# Editing a nanobody against a Pseudomonas transcriptional regulator

The target is a transcriptional regulator from Pseudomonas, or possibly one domain of it. The site is a mostly helical surface with an adjoining loop.

Target sequence: MSMAMTSQQQVEYLIGQVNALVGQIKLAKNSKGELGRIQAAEQLGHLRGYLTSLEHGGLILQQDGGRLHAALDRYAHFLKGHA

Starting nanobody: QVQLQESGGGLVQAGGSLRLSCAASGTSISIYTMGWYRQAPGKERELVAGITNLGETKYADSVKSRFTISRDNAKNTVYLQMNSLKPEDTAVYYCAAFRFGYGDEEYWGQGTQVTVSS

Co-folded model of the target and the binder:
């Protein structure tokens, strides 16, 4: 992959990934027989790891990191069974 | 306010095809996951097909290879192409939109009837 993305573009990319993950969960919540909650929890962990790497490498502004952590925390809370 | 309007339903012979449309207003669907659900009388609503804001698709096993979901963000519209229709596809089909951001958003259309005759 070309390294054409800026820090802000990387943030936008990650936000898009979080929205897609939430979308998959919402689809599953409104249908029987889905295992999406377990898969979402695993993917959430991967996204948190990716965000942490960006922060450690100085590749993301602190305010953007803070917003993304807040979004991931809200999503984690949602996964804990608030139906 | 976000509104979803389904169209394209109707009566069709088994083996035939229909294309459902879901036009959205009040927001851009580009950041939403869109889904088609169906409910036959006396049965629970079930997911037919979904497509995320990134274009990832998901289908019920019963419609896989026969139905195709797509989105046209420029027209703010989601489609369900239904081929090789069977009487068991008869149902009311609903469009739904989901987003998680500053608030958990979920919207539903009013539904469109699809009836497949043998």

All structures and binding outcomes here come from prediction, not measurement. Numbering runs sequentially along each chain, without an antibody scheme. Each round edits the current lead, the best nanobody so far.

## T33N

What happens when this CDR1 threonine becomes asparagine?

Predicted affinity rises, and T33N is carried forward. The threonine rests against target G23 and L27, whereas asparagine hydrogen-bonds to the backbone and side chain of target N19. The pose shifts: binder I31 and N53 also gain bonds to N19, while binder E106 loses its salt bridge to target K26. Amides both donate and accept hydrogen bonds, and the resulting network probably outweighs the losses.

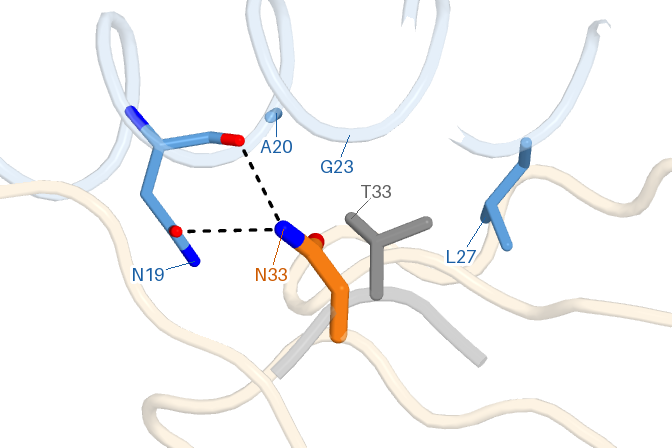
T33N beside target N19, G23 and L27, with the old side chain gray, the new orange and target residues blue. Throughout, dashed lines are the polar contacts of just the one model drawn; some don't hold up in repeat predictions, and the text doesn't count them.

## F98W

Does a larger aromatic ring matter here in CDR3?

Predicted binding is essentially unchanged, so F98 stays. Both rings cover target G23, K26 and L27, suggesting that the extra bulk finds nothing new to grip.

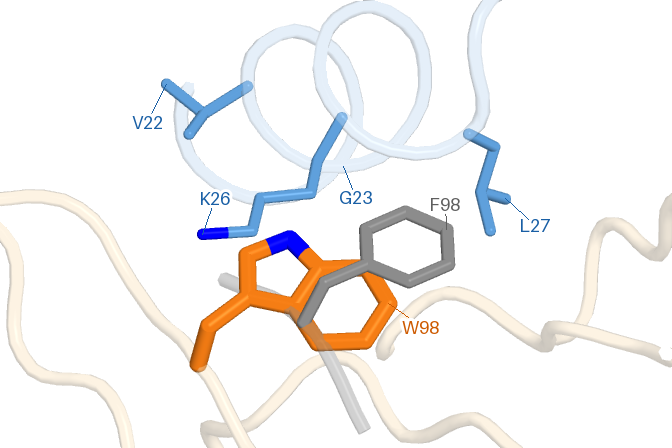
F98W near target G23, K26 and L27.

## Y102W

How does tryptophan fare farther along CDR3?

It roughly ties with the current lead in silico and is not kept. Tyrosine touches target I15 and R67, and tryptophan adds V11, L68 and A71. A wider footprint alone does not ensure a predicted gain.

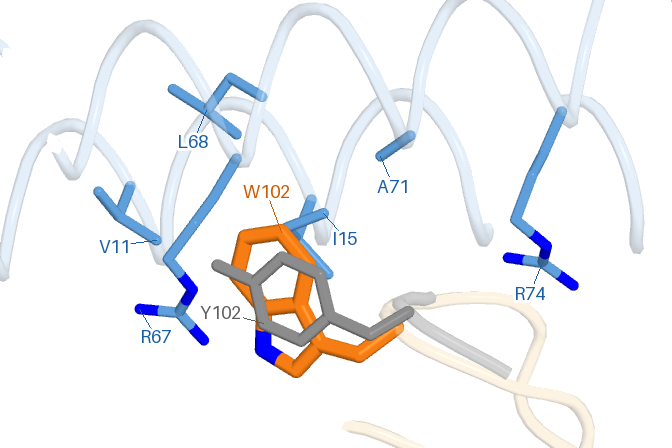
Y102W with target V11, I15, R67, L68 and A71.

## Y32W/L54I/F98L/F100Y

What follows from fairly conservative swaps across all three CDRs?

Predicted affinity falls sharply, and the set is dropped. No reliable pose emerges, so the new contacts are unknown. Binder F98 and F100 normally cover a largely nonpolar surface including target V18, V22 and L27. Disturbing that fit may matter, but no edit is isolated.

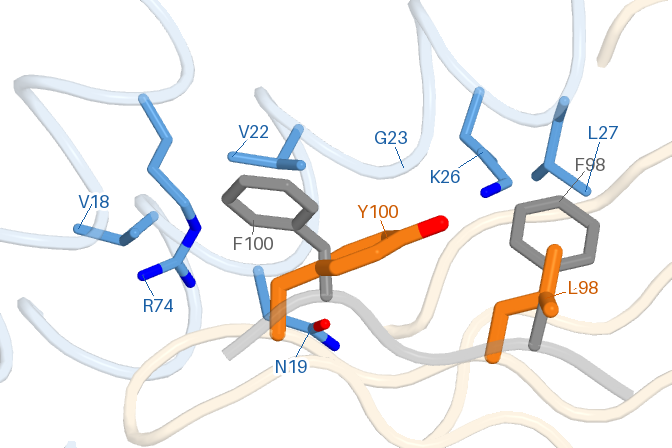
F100Y and F98L near target V18, V22, K26 and L27.

## E56F/K58N/F100Y/G103R

What if CDR2 sheds two charges while CDR3 gains a hydroxyl and an arginine?

The combination is predicted to stabilize the complex and becomes the current lead. Binder F56 lies against target Q24 without glutamate's hydrogen bond. Binder N58 replaces lysine's packing against target L27 with a bond to its backbone, and touches A28.

Binder Y100 keeps its backbone bond to target N19 and its contact with V22 and Y75, trading V18, R74 and F78 for G23 and K26. Binder R103, like the glycine, only grazes target R74. The new bond from N58 plausibly helps, though credit belongs to the whole set.

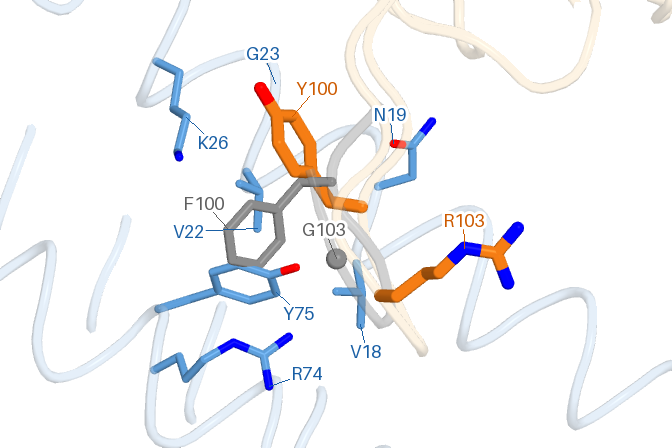
F100Y and G103R near target V22, K26, R74 and Y75.

## T52S/L54R/N58T/Y102W

How do three CDR2 edits combine with tryptophan in CDR3?

They are predicted to impair binding severely and are discarded. The variant cannot be placed with confidence. Since Y102W alone is neutral on an earlier lead, suspicion falls on CDR2, where the replaced residues meet target A20, Q24, L27 and A28.

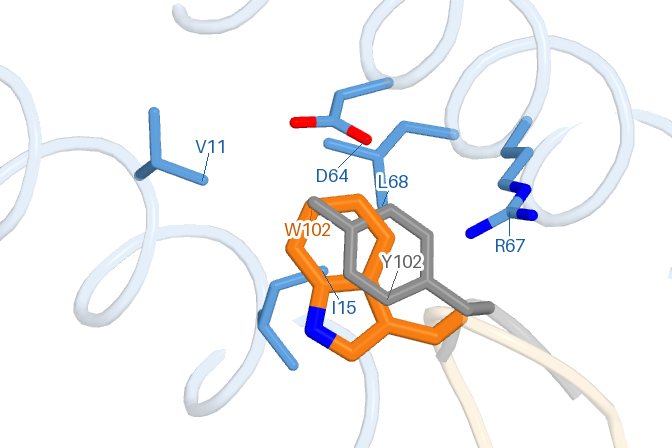
Y102W beside target I15, D64, R67 and L68.

## Y32V/T52S/L54V/Y102V

What comes of shrinking side chains in every CDR?

The variant underperforms badly in silico, with no dependable pose, and the current lead stands. Smaller residues may thin the packing of binder T52 and L54 on target A20, and of binder Y102 on target I15 and L68.

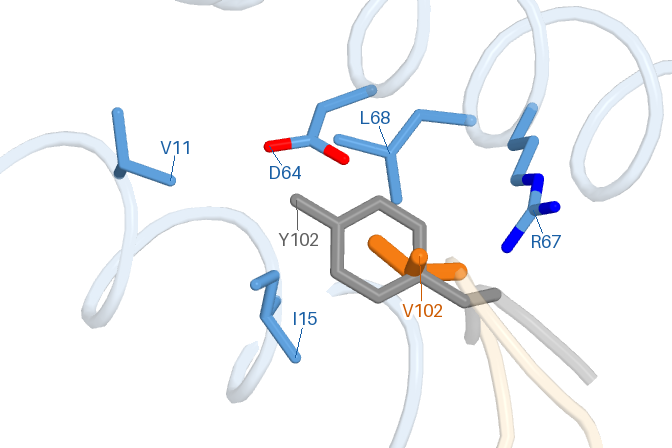
Y102V near target I15, D64, R67 and L68.

## L54D

Does a negative charge at this CDR2 position make a difference?

Predicted affinity holds steady, and leucine remains. Aspartate touches target A20 just as leucine does, so this contact apparently does not require a hydrophobic side chain.

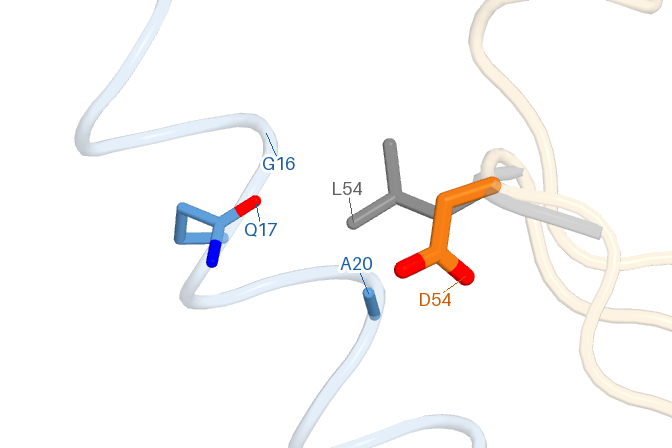
L54D beside target G16, Q17 and A20.

## I31A/N53M/Y102H/D104L

How does the nanobody respond to these edits across its three CDRs?

Predicted affinity falls steeply, and none is adopted. There is no trustworthy pose to inspect. Methionine cannot reproduce the side-chain hydrogen bonds from binder N53 to target N19 and the backbone of G16 and A20, which is one plausible cause.

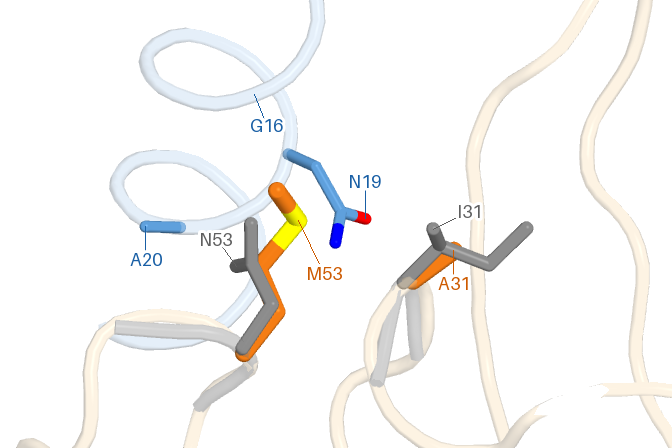
N53M and I31A, laid onto the current lead's pose, near target G16, N19 and A20.

## L54F/F98V/Y102M/D104G

What if CDR2 gains a ring while CDR3 gives up two rings and a charge?

This is predicted to destabilize the complex greatly, so the current lead stays. Binder Y102's packing around target I15 and L68 may suffer, and glycine may loosen the loop. Without a credible pose, both ideas remain guesses.

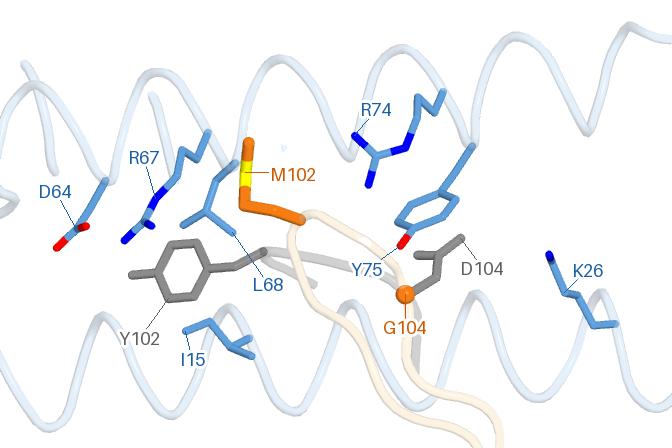
Y102M and D104G, laid onto the current lead's pose, near target I15, L68, R74 and Y75.

## N33R/F56D/N58R/D104A

What does redistributing charge across the CDRs do?

The variant falls far below the current lead in silico and is set aside, its pose unresolved. Long, charged arginines probably fit poorly where binder N33 and N58 bond to target N19 and L27, although the other edits could contribute.

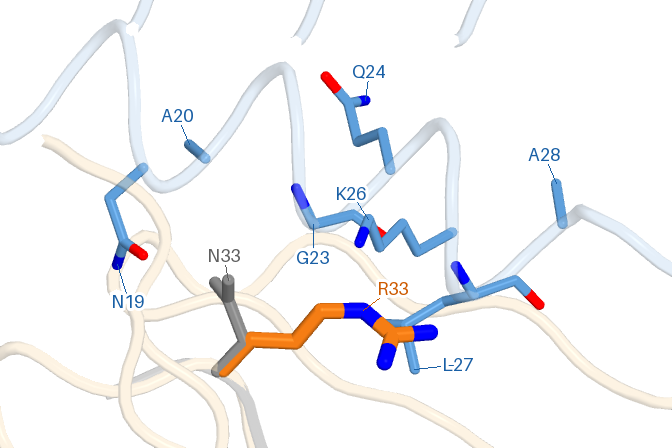
N33R, laid onto the current lead's pose, near target N19, G23 and L27.

## N53P/L54M/G101P/Y102D

How do prolines in CDR2 and CDR3 fare alongside methionine and aspartate?

Predicted binding is heavily impaired, no convincing pose appears, and the edits are dropped. Proline restricts the backbone and lacks an amide hydrogen. It removes binder N53's bonding side chain and may disrupt the backbone bond from binder G101 to target Y75.

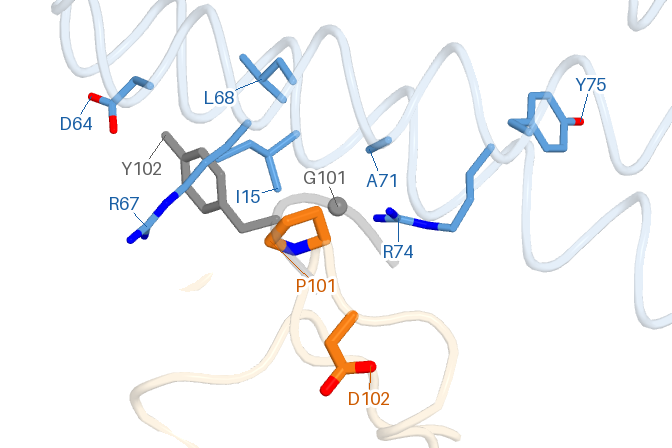
G101P and Y102D near target I15, R67, R74 and Y75.

## N58F

What happens when this CDR2 amide alone becomes aromatic?

Predicted affinity falls by a wide margin, so N58 stays. Phenylalanine lies against target Q24, L27 and A28 but cannot hydrogen-bond to the L27 backbone. Binder G101 and D104 also lose their bonds to target Y75, though binder Y102 gains one to target D64. Asparagine may help position the whole nanobody.

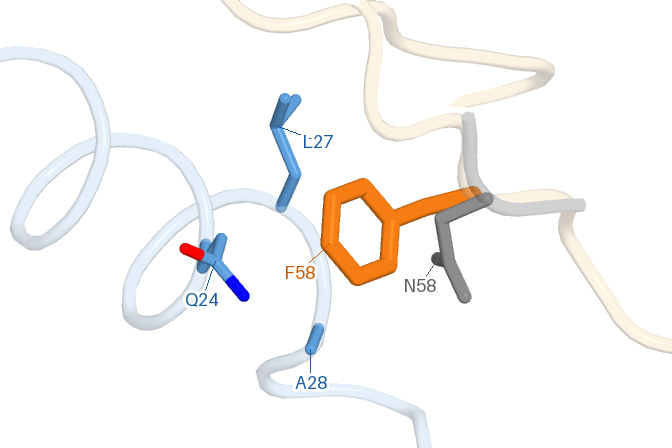
N58F beside target Q24, L27 and A28.

## Y102E

How does an acid compare with this CDR3 tyrosine?

The two perform about equally in silico, and tyrosine is retained. Glutamate exchanges packing against target I15, D64, R67 and L68 for a salt bridge to R67, while binder G101 and D104 lose their bonds to target Y75. The charge pair may offset those losses.

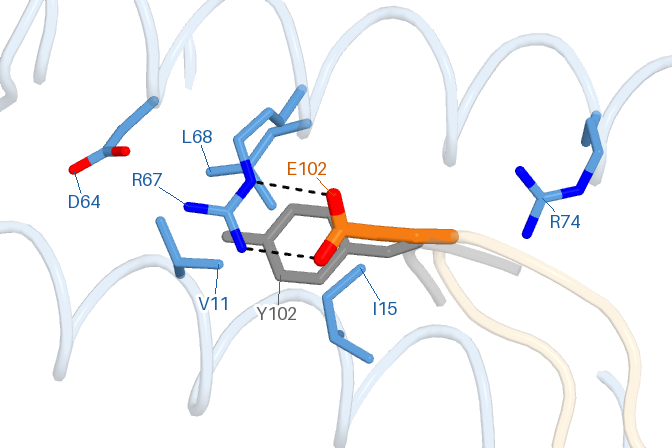
Y102E near target I15, D64, R67 and L68.

## L54F/N58P/Y100H/G101M

What results from these paired edits in CDR2 and CDR3?

They are predicted to destabilize the complex severely and are not kept. The pose is too uncertain to explain why. However, proline lacks the amide that links binder N58 to target L27, and replacing binder G101 may constrain the loop beside target Y75.

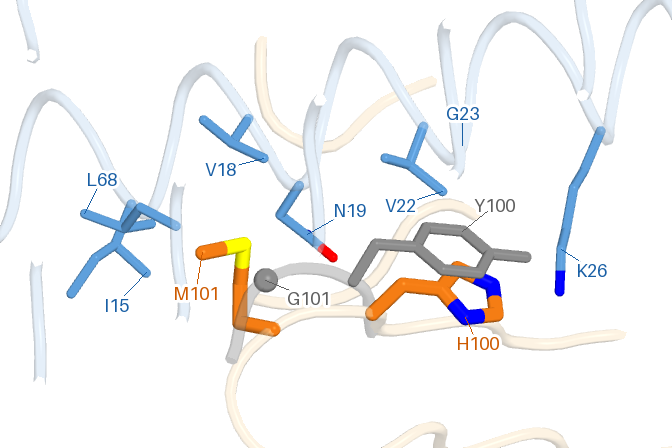
Y100H and G101M near target N19, V22, K26 and L68.

## Y100W

Does enlarging this CDR3 ring change anything?

Predicted affinity stays about level, leaving the current lead in place. Tryptophan keeps the backbone bond to target N19 and contact with V22, but leaves G23, K26 and Y75 for I15, V18, R67, L68 and A71. CDR2 loses packing on target Q24 and A28, perhaps cancelling any benefit.

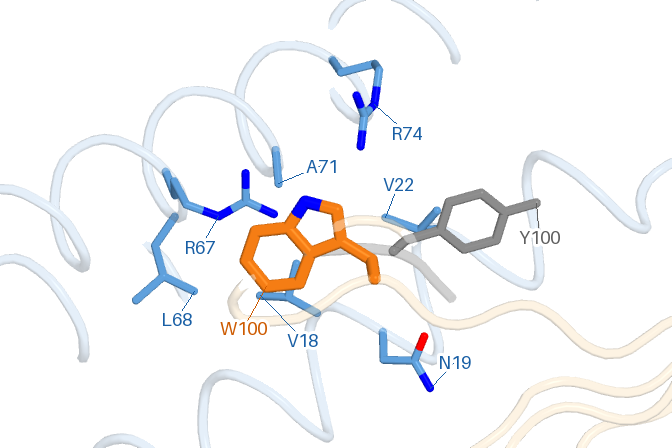
Y100W with target V18, N19, V22, L68 and A71.

## D104L

What if this CDR3 aspartate becomes leucine on its own?

The edit is predicted to improve binding and is carried forward. Aspartate's salt bridge to target R74 disappears, and leucine bonds to target Y75 through its own backbone. Binder Y102 gains a backbone bond to target R74, and binder F98 settles against target K26 and L27. The loop may seat better without the charge. D104L also belongs to an earlier losing set, showing how a group can mask a useful edit.

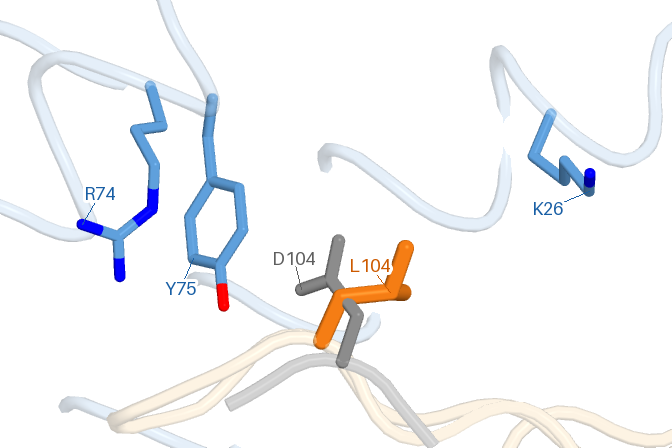
D104L beside target K26, R74 and Y75.

## T33N/E56F/K58N/F100Y/G103R/D104L

The best design overall carries these edits. It far outperforms the starting nanobody in silico, with moderate confidence in its predicted interface.

Final sequence: QVQLQESGGGLVQAGGSLRLSCAASGTSISIYNMGWYRQAPGKERELVAGITNLGFTNYADSVKSRFTISRDNAKNTVYLQMNSLKPEDTAVYYCAAFRYGYRLEEYWGQGTQVTVSS

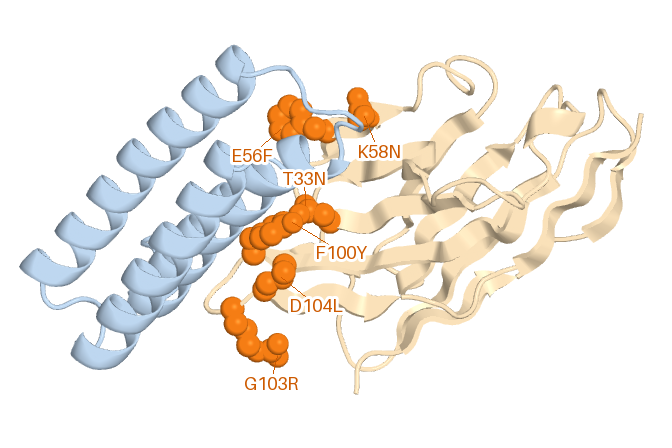
The final complex, with the target pale blue, the binder pale orange and side chains that differ from the start as orange spheres.

The predictions favor compact amides at binder positions 33, 53 and 58, bonding to target N19 and the backbone at G16, A20 and L27. Single edits support this at 33 and 58, while the case for 53 is less direct.

In CDR3, they favor aromatics at 98 and 100 over target V22, G23, K26 and L27, backbone bonds toward target R74 and Y75, and leucine over aspartate at 104. Binder position 54 tolerates aspartate, and 102 accepts tryptophan or glutamate, but larger rings at 98, 100 and 102 bring no predicted gain.

The predictions argue against exchanging binder N58's hydrogen bond for bulk, and against combinations that replace the anchoring asparagines, put prolines in contacting loops or shrink several packing residues at once.